# Substitutions in a nanobody against ribosomal protein uS8

The target was small ribosomal subunit protein uS8 from Synechocystis sp.: MASTDTISDMLTRIRNACAVRHSTTQVPTTKMTLSIAKVLKSEGFIEDYSETGEGINKMLVLTLKYKGKTRQPLINTLQRVSKPGLRVYSPSKKIPRVLGGIGIAIVSTSHGIMTDREARRQGIGGEILCYIW

The starting nanobody, numbered sequentially along its chain, was: EVQLVESGGGLVQPGGSLTLSCAASGSTSGIFIMAWYRQAPGKKRELVAGINREGNPLYMDSVKGRFTISRDNAKNSVYLQMNSLRAEDTAVYYCAAESLGGDYYVYWGQGTLVTVSS

Here is the predicted structure of the unmutated complex.
């Protein structure tokens, strides 16, 4: 567990499933992955999430979104930012506005996992987990 | 520091095509997004298209289907192929690079003028 980057694993699973146009993907449930899933849903990047299994075998089932005739994934890019061995923190005023605000940064703050927009609104900084656009 | 140099702008008739180029130099290892913006007279600068390191593009609705963004990693360059140009595409086009080589920062080119006119 300590040598595994669960956020990177989650992002990789989502990225791979989107590439082959699967309707869902599963990731291990942790406080962090659940919190990220909540943000993805509230921002419209995924359709839904639900939990399956019990205990240490709990999994999040993420329902992916596609758009248009080509079934293009709503999630274009998932970029891991802060990672073990190279953490990236930002004060609220320096939190990225990805593509001028078209994308989002997911930020881990003392008040929970939230978007760059919400972190700026609250005036708090934190660890920049990933960019999505 | 990152330096961006745009080229390819000019005068073109409606329905015509142009290819814009942007070459990045300097400390480019932190760049994770390259993008094109444009600013028409009297309007705010707006995103046109962006592309990540892996070559996955994003287009604004106003240009989807007509413009294609691409990159050449060997030349540290990004291109914007503009087809079916309309008068409303007239603007100064700016190349931008979003970087996390340290703090988050956006580098801008000087801009290249595209005029679509009869």
């Amino acid at each position: 567990m300590a040598s595994t980057d669960t956020i990177s694993d989650m992002l990789t699973r989502i990225r791979n499933a989107c590439a082959v146009r699967h309707s869902t993907t599963q990731v291990p449930t942790t406080k962090m992955t659940l919190s990220i899933a909540k943000v993805l849903k509230s921002e419209g990047f995924i359709e839904d999430y639900s939990e399956t299994g019990e205990g240490i075998n709990k999994m999040l089932v993420l329902t992916l979104k596609y758009k248009g005739k080509t079934r293009q994934p709503l999630i274009n890019t998932l970029q891991r930012v802060s990672k073990p061995g190279l953490r990236v923190y930002s004060p609220s005023k320096k939190i990225p506005r990805v593509l001028g605000g078209i994308g989002i940064a997911i930020v881990s703050t003392s008040h929970g996992i939230m978007t760059d927009r919400e972190a700026r609104r609250q005036g708090i900084g934190g660890e920049i987990l990933c960019y999505i656009w | 520091e990152v330096q961006l140099v745009e080229s390819g702008g000019g005068l073109v008739q409606p329905g015509g095509s142009l290819t814009l180029s942007c070459a990045a130099s300097g400390s480019t290892s932190g760049i994770f997004i390259m993008a094109w913006y444009r600013q028409a007279p009297g309007k705010k600068r707006e995103l046109v298209a962006g592309i990540n390191r892996e070559g996955n593009p994003l287009y604004m609705d106003s240009v989807k289907g007509r413009f294609t963004i691409s990159r050449d990693n060997a030349k540290n360059s990004v291109y914007l192929q503009m087809n079916s140009l309309r008068a409303e595409d007239t603007a100064v086009y700016y190349c931008a690079a979003e970087s996390l080589g340290g703090d988050y920062y956006v580098y801008w080119g000087q801009g290249t003028l595209v005029t679509v006119s009869s």

Every statement about binding here rests on interfaces in predicted structures, so structures and outcomes alike were computed, not measured.

## N52D

In the binder's CDR2, Asn52 hydrogen-bonded to target Thr77 and packed against Thr77 and Trp133. N52D underperformed the starting design in silico and was dropped. Aspartate kept those contacts, but binder Tyr37 and Pro57 lost hydrogen bonds to the target, suggesting a cost elsewhere in the interface.

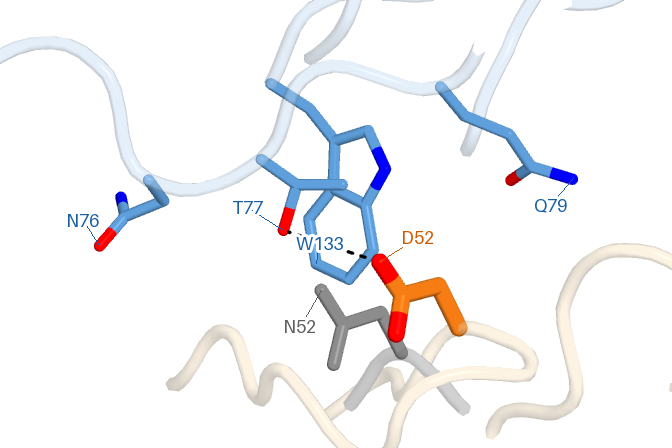
N52D, with the old side chain gray, the new one orange, and target Asn76, Thr77, Gln79 and Trp133 blue. The close-ups each come from a single predicted structure, whose polar contacts are dashed; the text counts only contacts that most of the models share.

## D103W

D103W replaced a CDR3 aspartate that formed a salt bridge with target Lys94. Computed binding stayed level, and the substitution was not kept. Tryptophan lay against target Pro91 and Lys94, so its packing may have offset the missing charge pair.

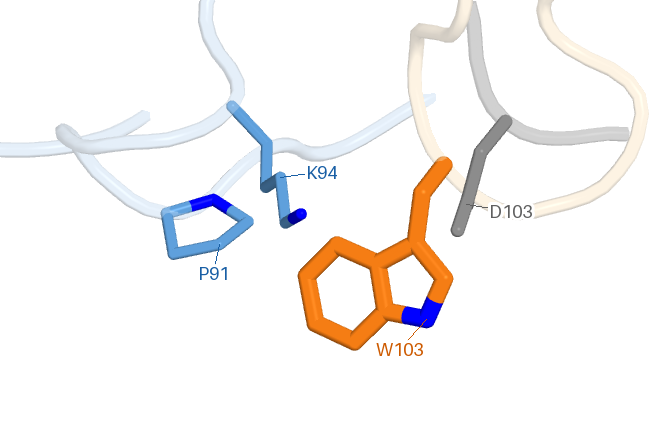
D103W beside target Pro91 and Lys94.

## L100F and D103R

This variant changed two CDR3 residues: Leu100, which touched target Tyr131, and Asp103, the partner of target Lys94. Computed binding rose sharply, making it the running best.

Phe100 reached target Val81, Val88, Ile128 and Tyr131, while Arg103 only grazed the surface. The aromatic ring probably covered this hydrophobic patch more fully, although this variant could not separate the two substitutions.

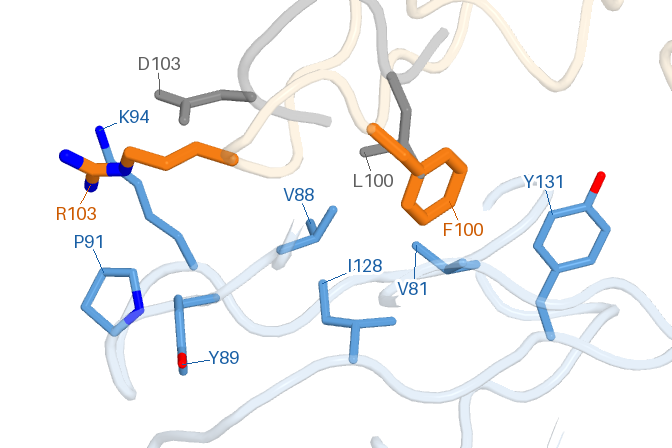
L100F and D103R with target Val81, Val88, Tyr89, Pro91, Lys94, Ile128 and Tyr131.

## P57A

Pro57 in CDR2 made only glancing contact with target Asn76 and Trp133. P57A was predicted to be helpful and joined the running best. Alanine touched just as little, but neighboring Asn56 now packed against target Thr77. Removing proline's rigid ring may have let the loop settle differently.

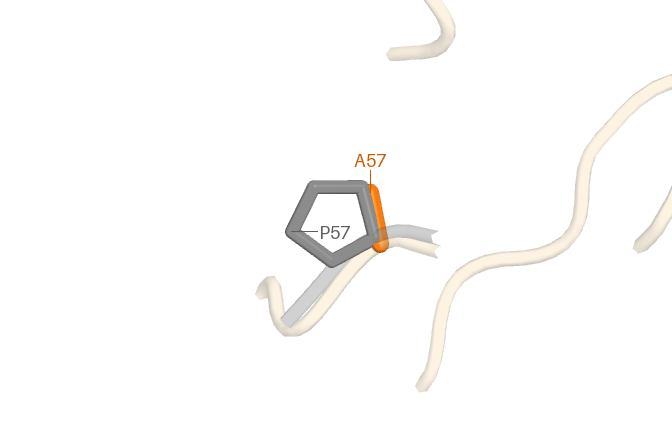
P57A, with no target residue near enough to draw.

## F32W

F32W enlarged a CDR1 ring that rested on target Val81 and Tyr131. It was predicted to weaken binding, so Phe32 stayed. Tryptophan kept target Val81 but exchanged Tyr131 for Gln79, perhaps a poor trade of an aromatic partner for a polar one.

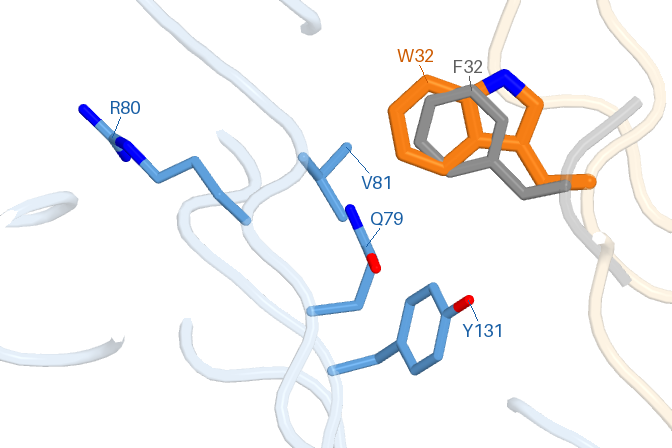
F32W among target Gln79, Arg80, Val81 and Tyr131.

## N52D with Ala57, Phe100 and Arg103 in place

In the running best, binder Asn52 now packed only against target Trp133. This time N52D was predicted to strengthen binding, and it was carried forward.

Asp52 retained that contact and added packing and a hydrogen bond with target Tyr131. A carboxylate is a good acceptor for a tyrosine hydroxyl, and the intervening substitutions may have made this pairing possible. A substitution's effect can reverse when its surroundings change.

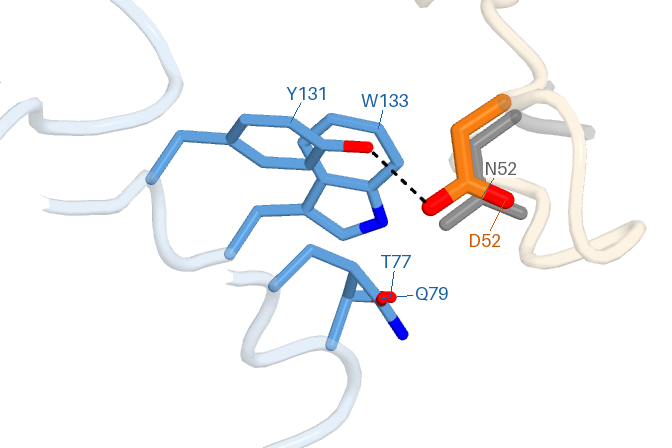
N52D with target Thr77, Gln79, Tyr131 and Trp133.

## D52T

D52T put a neutral, branched residue in place of the CDR2 aspartate bonded to target Tyr131. Computed binding fell steeply, and Asp52 remained. Threonine touched only target Trp133, which suggested that the interaction with Tyr131 mattered.

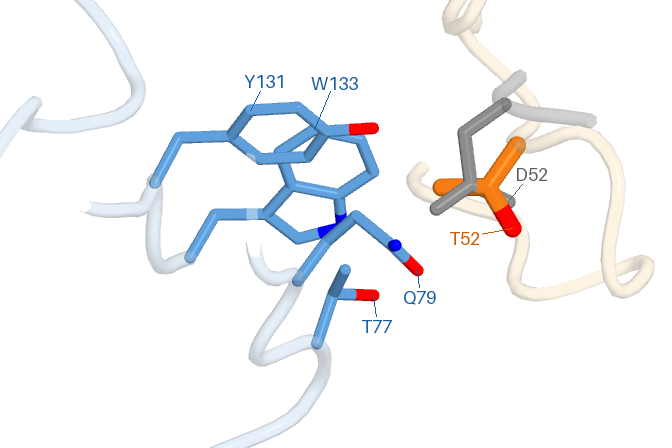
D52T near target Thr77, Gln79, Tyr131 and Trp133.

## A57L

Binder Ala57 scarcely reached target Asn76 and Trp133. A57L was predicted to be harmless but offered no advantage and was left out. Its backbone hydrogen-bonded to target Trp133, yet the larger side chain apparently found nothing useful to pack against.

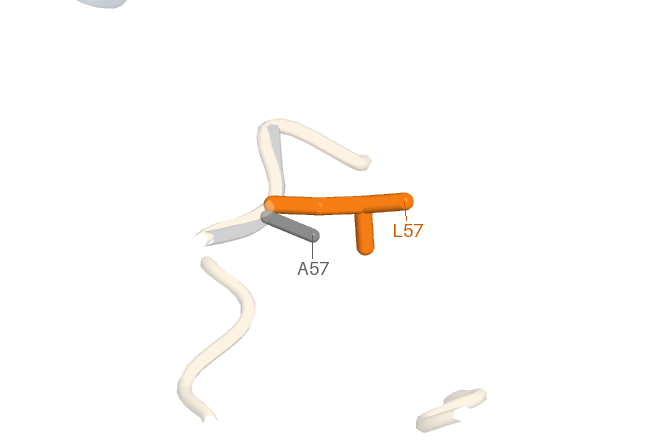
A57L, with no target residue within drawing range.

## L58I

Leu58 in CDR2 contacted target Leu99, Ile102 and Trp133. With L58I, the variant roughly matched the running best in silico and was not adopted. Isoleucine retained only the Trp133 contact, so the other two may have contributed little from this position.

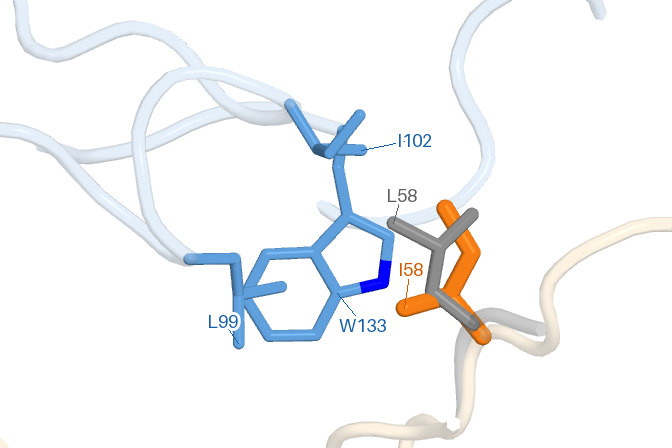
L58I against target Leu99, Ile102 and Trp133.

## F100L

F100L restored the original CDR3 leucine where phenylalanine now lay on target Val81 and Val88. The reversal was predicted to be very harmful and was rejected.

Leucine touched both valines, but binder Asp52 lost its hydrogen bond to target Tyr131, and binder Phe32 and Ile33 lost some packing. This variant isolated the value of Phe100, whose ring may have helped position the other loops.

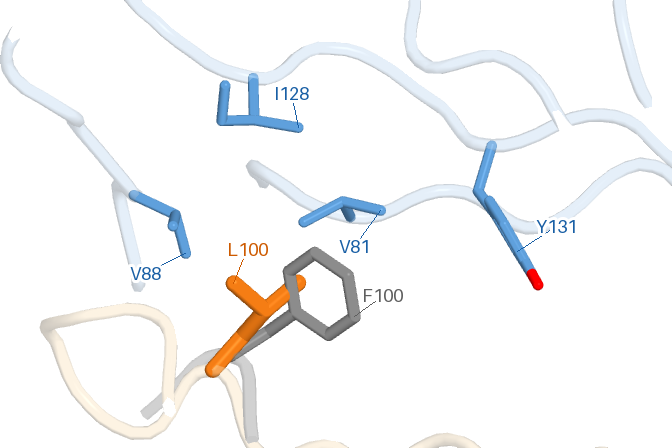
F100L with target Val81, Val88, Ile128 and Tyr131.

## D52S and G102R

These substitutions replaced binder Asp52, bonded to target Tyr131, and CDR3 Gly102, whose backbone hydrogen-bonded to that of target Tyr89. Together they underperformed in silico, and neither was kept. Arg102 preserved the backbone bond, whereas Ser52 touched only target Trp133. Losing the Tyr131 interaction was a plausible cause, though neither substitution was tested alone.

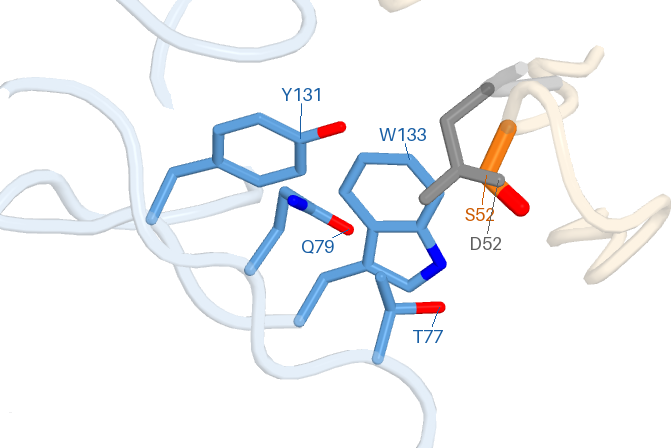
D52S beside target Thr77, Gln79, Tyr131 and Trp133.

## R103Y

Arg103 in CDR3 only brushed target Val88, Tyr89 and Pro91. R103Y left computed binding essentially unchanged, so arginine stayed. Tyrosine packed against target Tyr89, but as with D103W, new packing here brought no net benefit, suggesting a tolerant position.

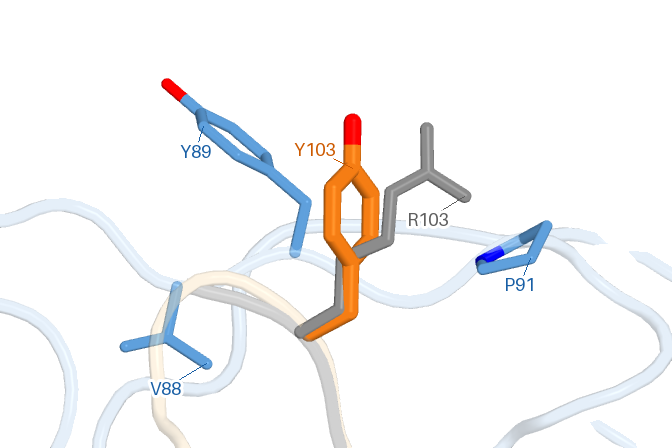
R103Y near target Val88, Tyr89 and Pro91.

## E98M and G102F

In CDR3, Glu98 packed against target Val98 and hydrogen-bonded to the backbone of target Leu99, while Gly102 paired with the backbone of target Tyr89. Combining E98M and G102F was predicted to weaken binding greatly, and both were discarded. The variant could not be placed reliably on the target, so contacts could not explain the result.

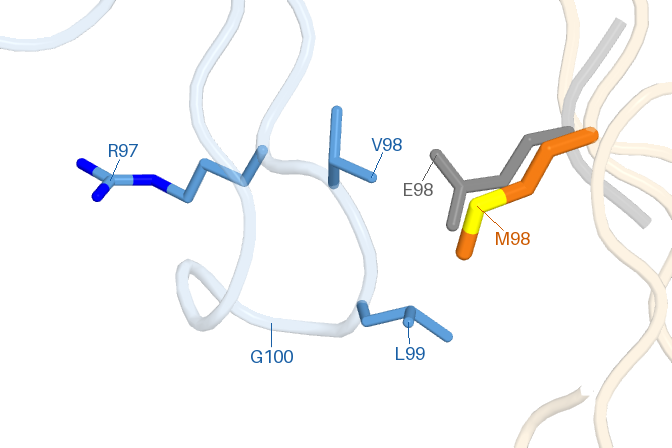
E98M with target Arg97, Val98, Leu99 and Gly100.

## E98F and G102W

Here aromatic residues replaced the same CDR3 pair, which bonded to the backbone at target Leu99 and Tyr89. The variant badly underperformed the running best in silico and was set aside.

Phe98 touched target Leu99 without a hydrogen bond. Trp102 kept its backbone bond and packed against target Tyr89, Ser90 and Pro91, while framework Leu47 lost its contacts with target Leu99 and Ile102. The losses seemingly outweighed the added packing, though either substitution could have contributed.

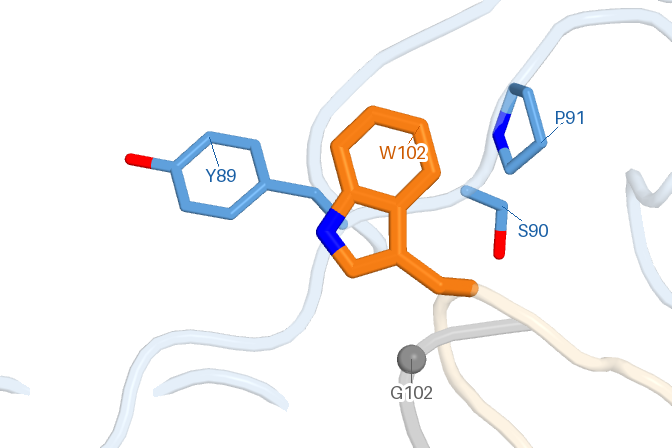
G102W with target Tyr89, Ser90 and Pro91, the old binder overlaid on the new pose.

## G102W

G102W alone replaced the CDR3 glycine paired with target Tyr89. Computed binding went down slightly, and glycine was retained. Tryptophan lost the backbone bond and hardly touched that tyrosine. The small penalty suggested that the preceding large one owed more to E98F or to the combination.

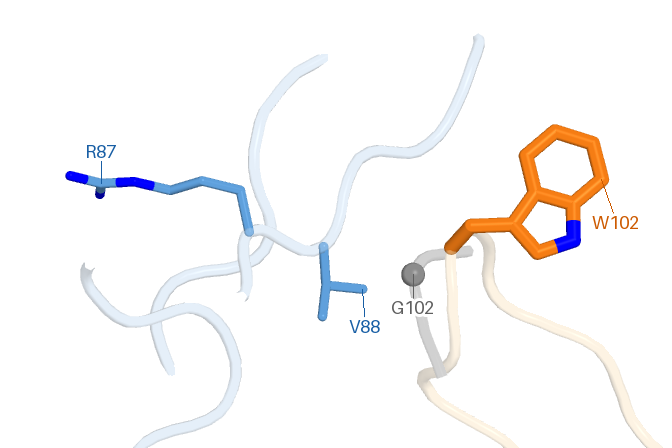
G102W near target Arg87 and Val88.

## D52W

D52W introduced a bulky ring where binder Asp52 met target Tyr131 and Trp133. It was predicted to be strongly harmful and was not kept. Tryptophan touched target Thr77, Leu99, Tyr131 and Trp133, but the hydrogen bond vanished, and binder Phe32 and Ile33 both lost contact with Tyr131. Its bulk probably displaced useful neighbors.

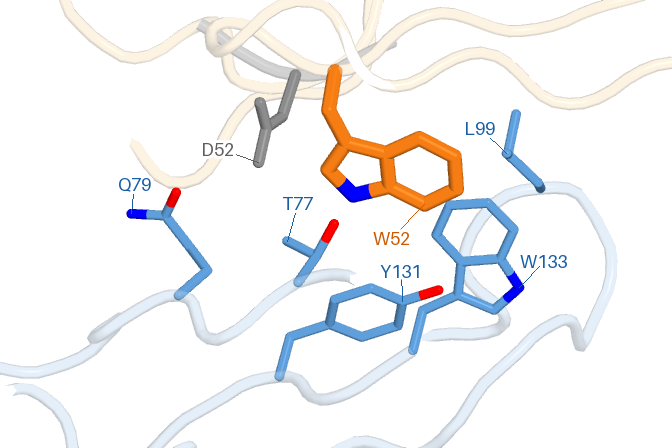
D52W among target Thr77, Gln79, Leu99, Tyr131 and Trp133.

## E98M

On its own, E98M removed the CDR3 carboxylate bonded to the backbone of target Leu99. A large drop in computed binding followed, so Glu98 stayed. Methionine packed along target Pro96, Arg97 and Val98 without making that bond. As with phenylalanine here, nonpolar contact apparently could not replace a polar anchor.

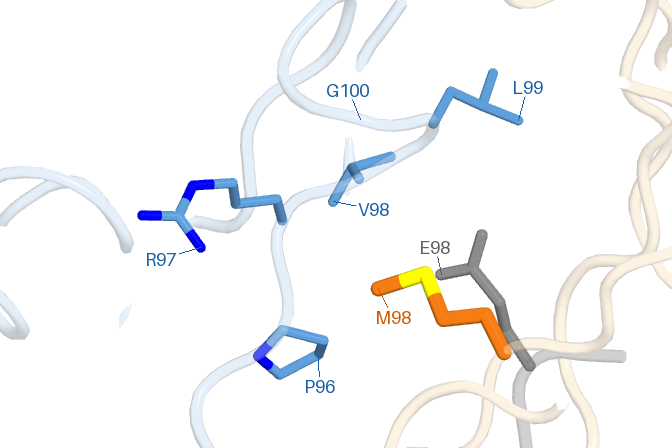
E98M alongside target Pro96, Arg97, Val98, Leu99 and Gly100.

## G102I

G102I added a branched side chain to binder Gly102, the backbone partner of target Tyr89. The substitution was predicted to be harmless, but the running best was retained. Isoleucine only skimmed target Val88 and Tyr89 and lost the backbone bond, which therefore seemed dispensable.

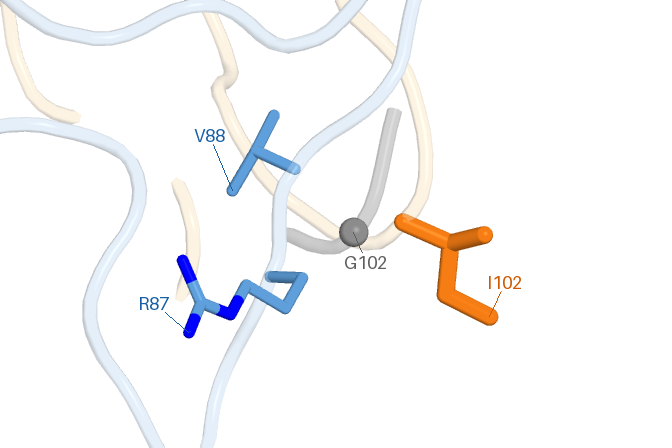
G102I beside target Arg87 and Val88.

## The design with N52D, P57A, L100F and D103R

The overall best design had a confidently predicted interface and far outperformed the starting nanobody in silico: EVQLVESGGGLVQPGGSLTLSCAASGSTSGIFIMAWYRQAPGKKRELVAGIDREGNALYMDSVKGRFTISRDNAKNSVYLQMNSLRAEDTAVYYCAAESFGGRYYVYWGQGTLVTVSS

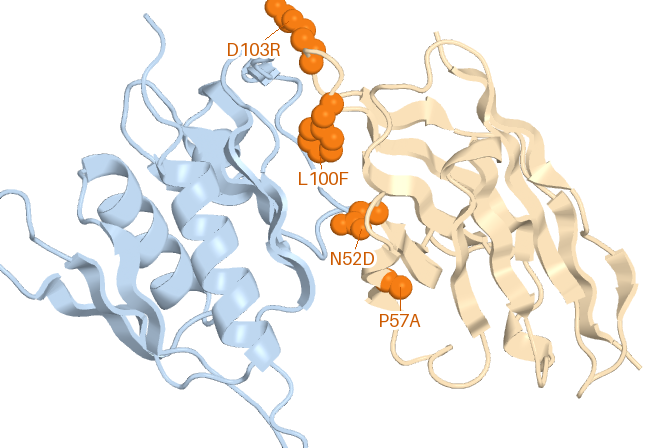
The final complex, with the target pale blue, the binder pale orange and the side chains changed by N52D, P57A, L100F and D103R as orange spheres.

The predictions favored three binder anchors: an aromatic Phe100 on target Val81 and Val88, a compact carboxylate at Asp52 bonded to target Tyr131, and a longer one at Glu98 reaching the backbone of target Leu99. Asp52 helped only once the other retained substitutions were present.

Around these, the modelled interface relied on hydrophobic packing. Binder Phe32 covered target Val81 and Tyr131, while binder Ile33, Leu47, Leu58 and Met60 together covered target Leu99, Ile102 and Trp133. Binder Tyr37 and Tyr104 hydrogen-bonded to the target backbone, though neither was varied. Binder position 57 suited alanine or leucine better than proline, positions 58 and 102 accepted isoleucine, and position 103 tolerated varied chemistry.

The predictions argued against nonpolar residues at binder position 98, leucine at 100, threonine or tryptophan at 52, and tryptophan at 32 or, more mildly, 102. They favored preserving well-placed polar anchors over adding bulk to touch more of the target.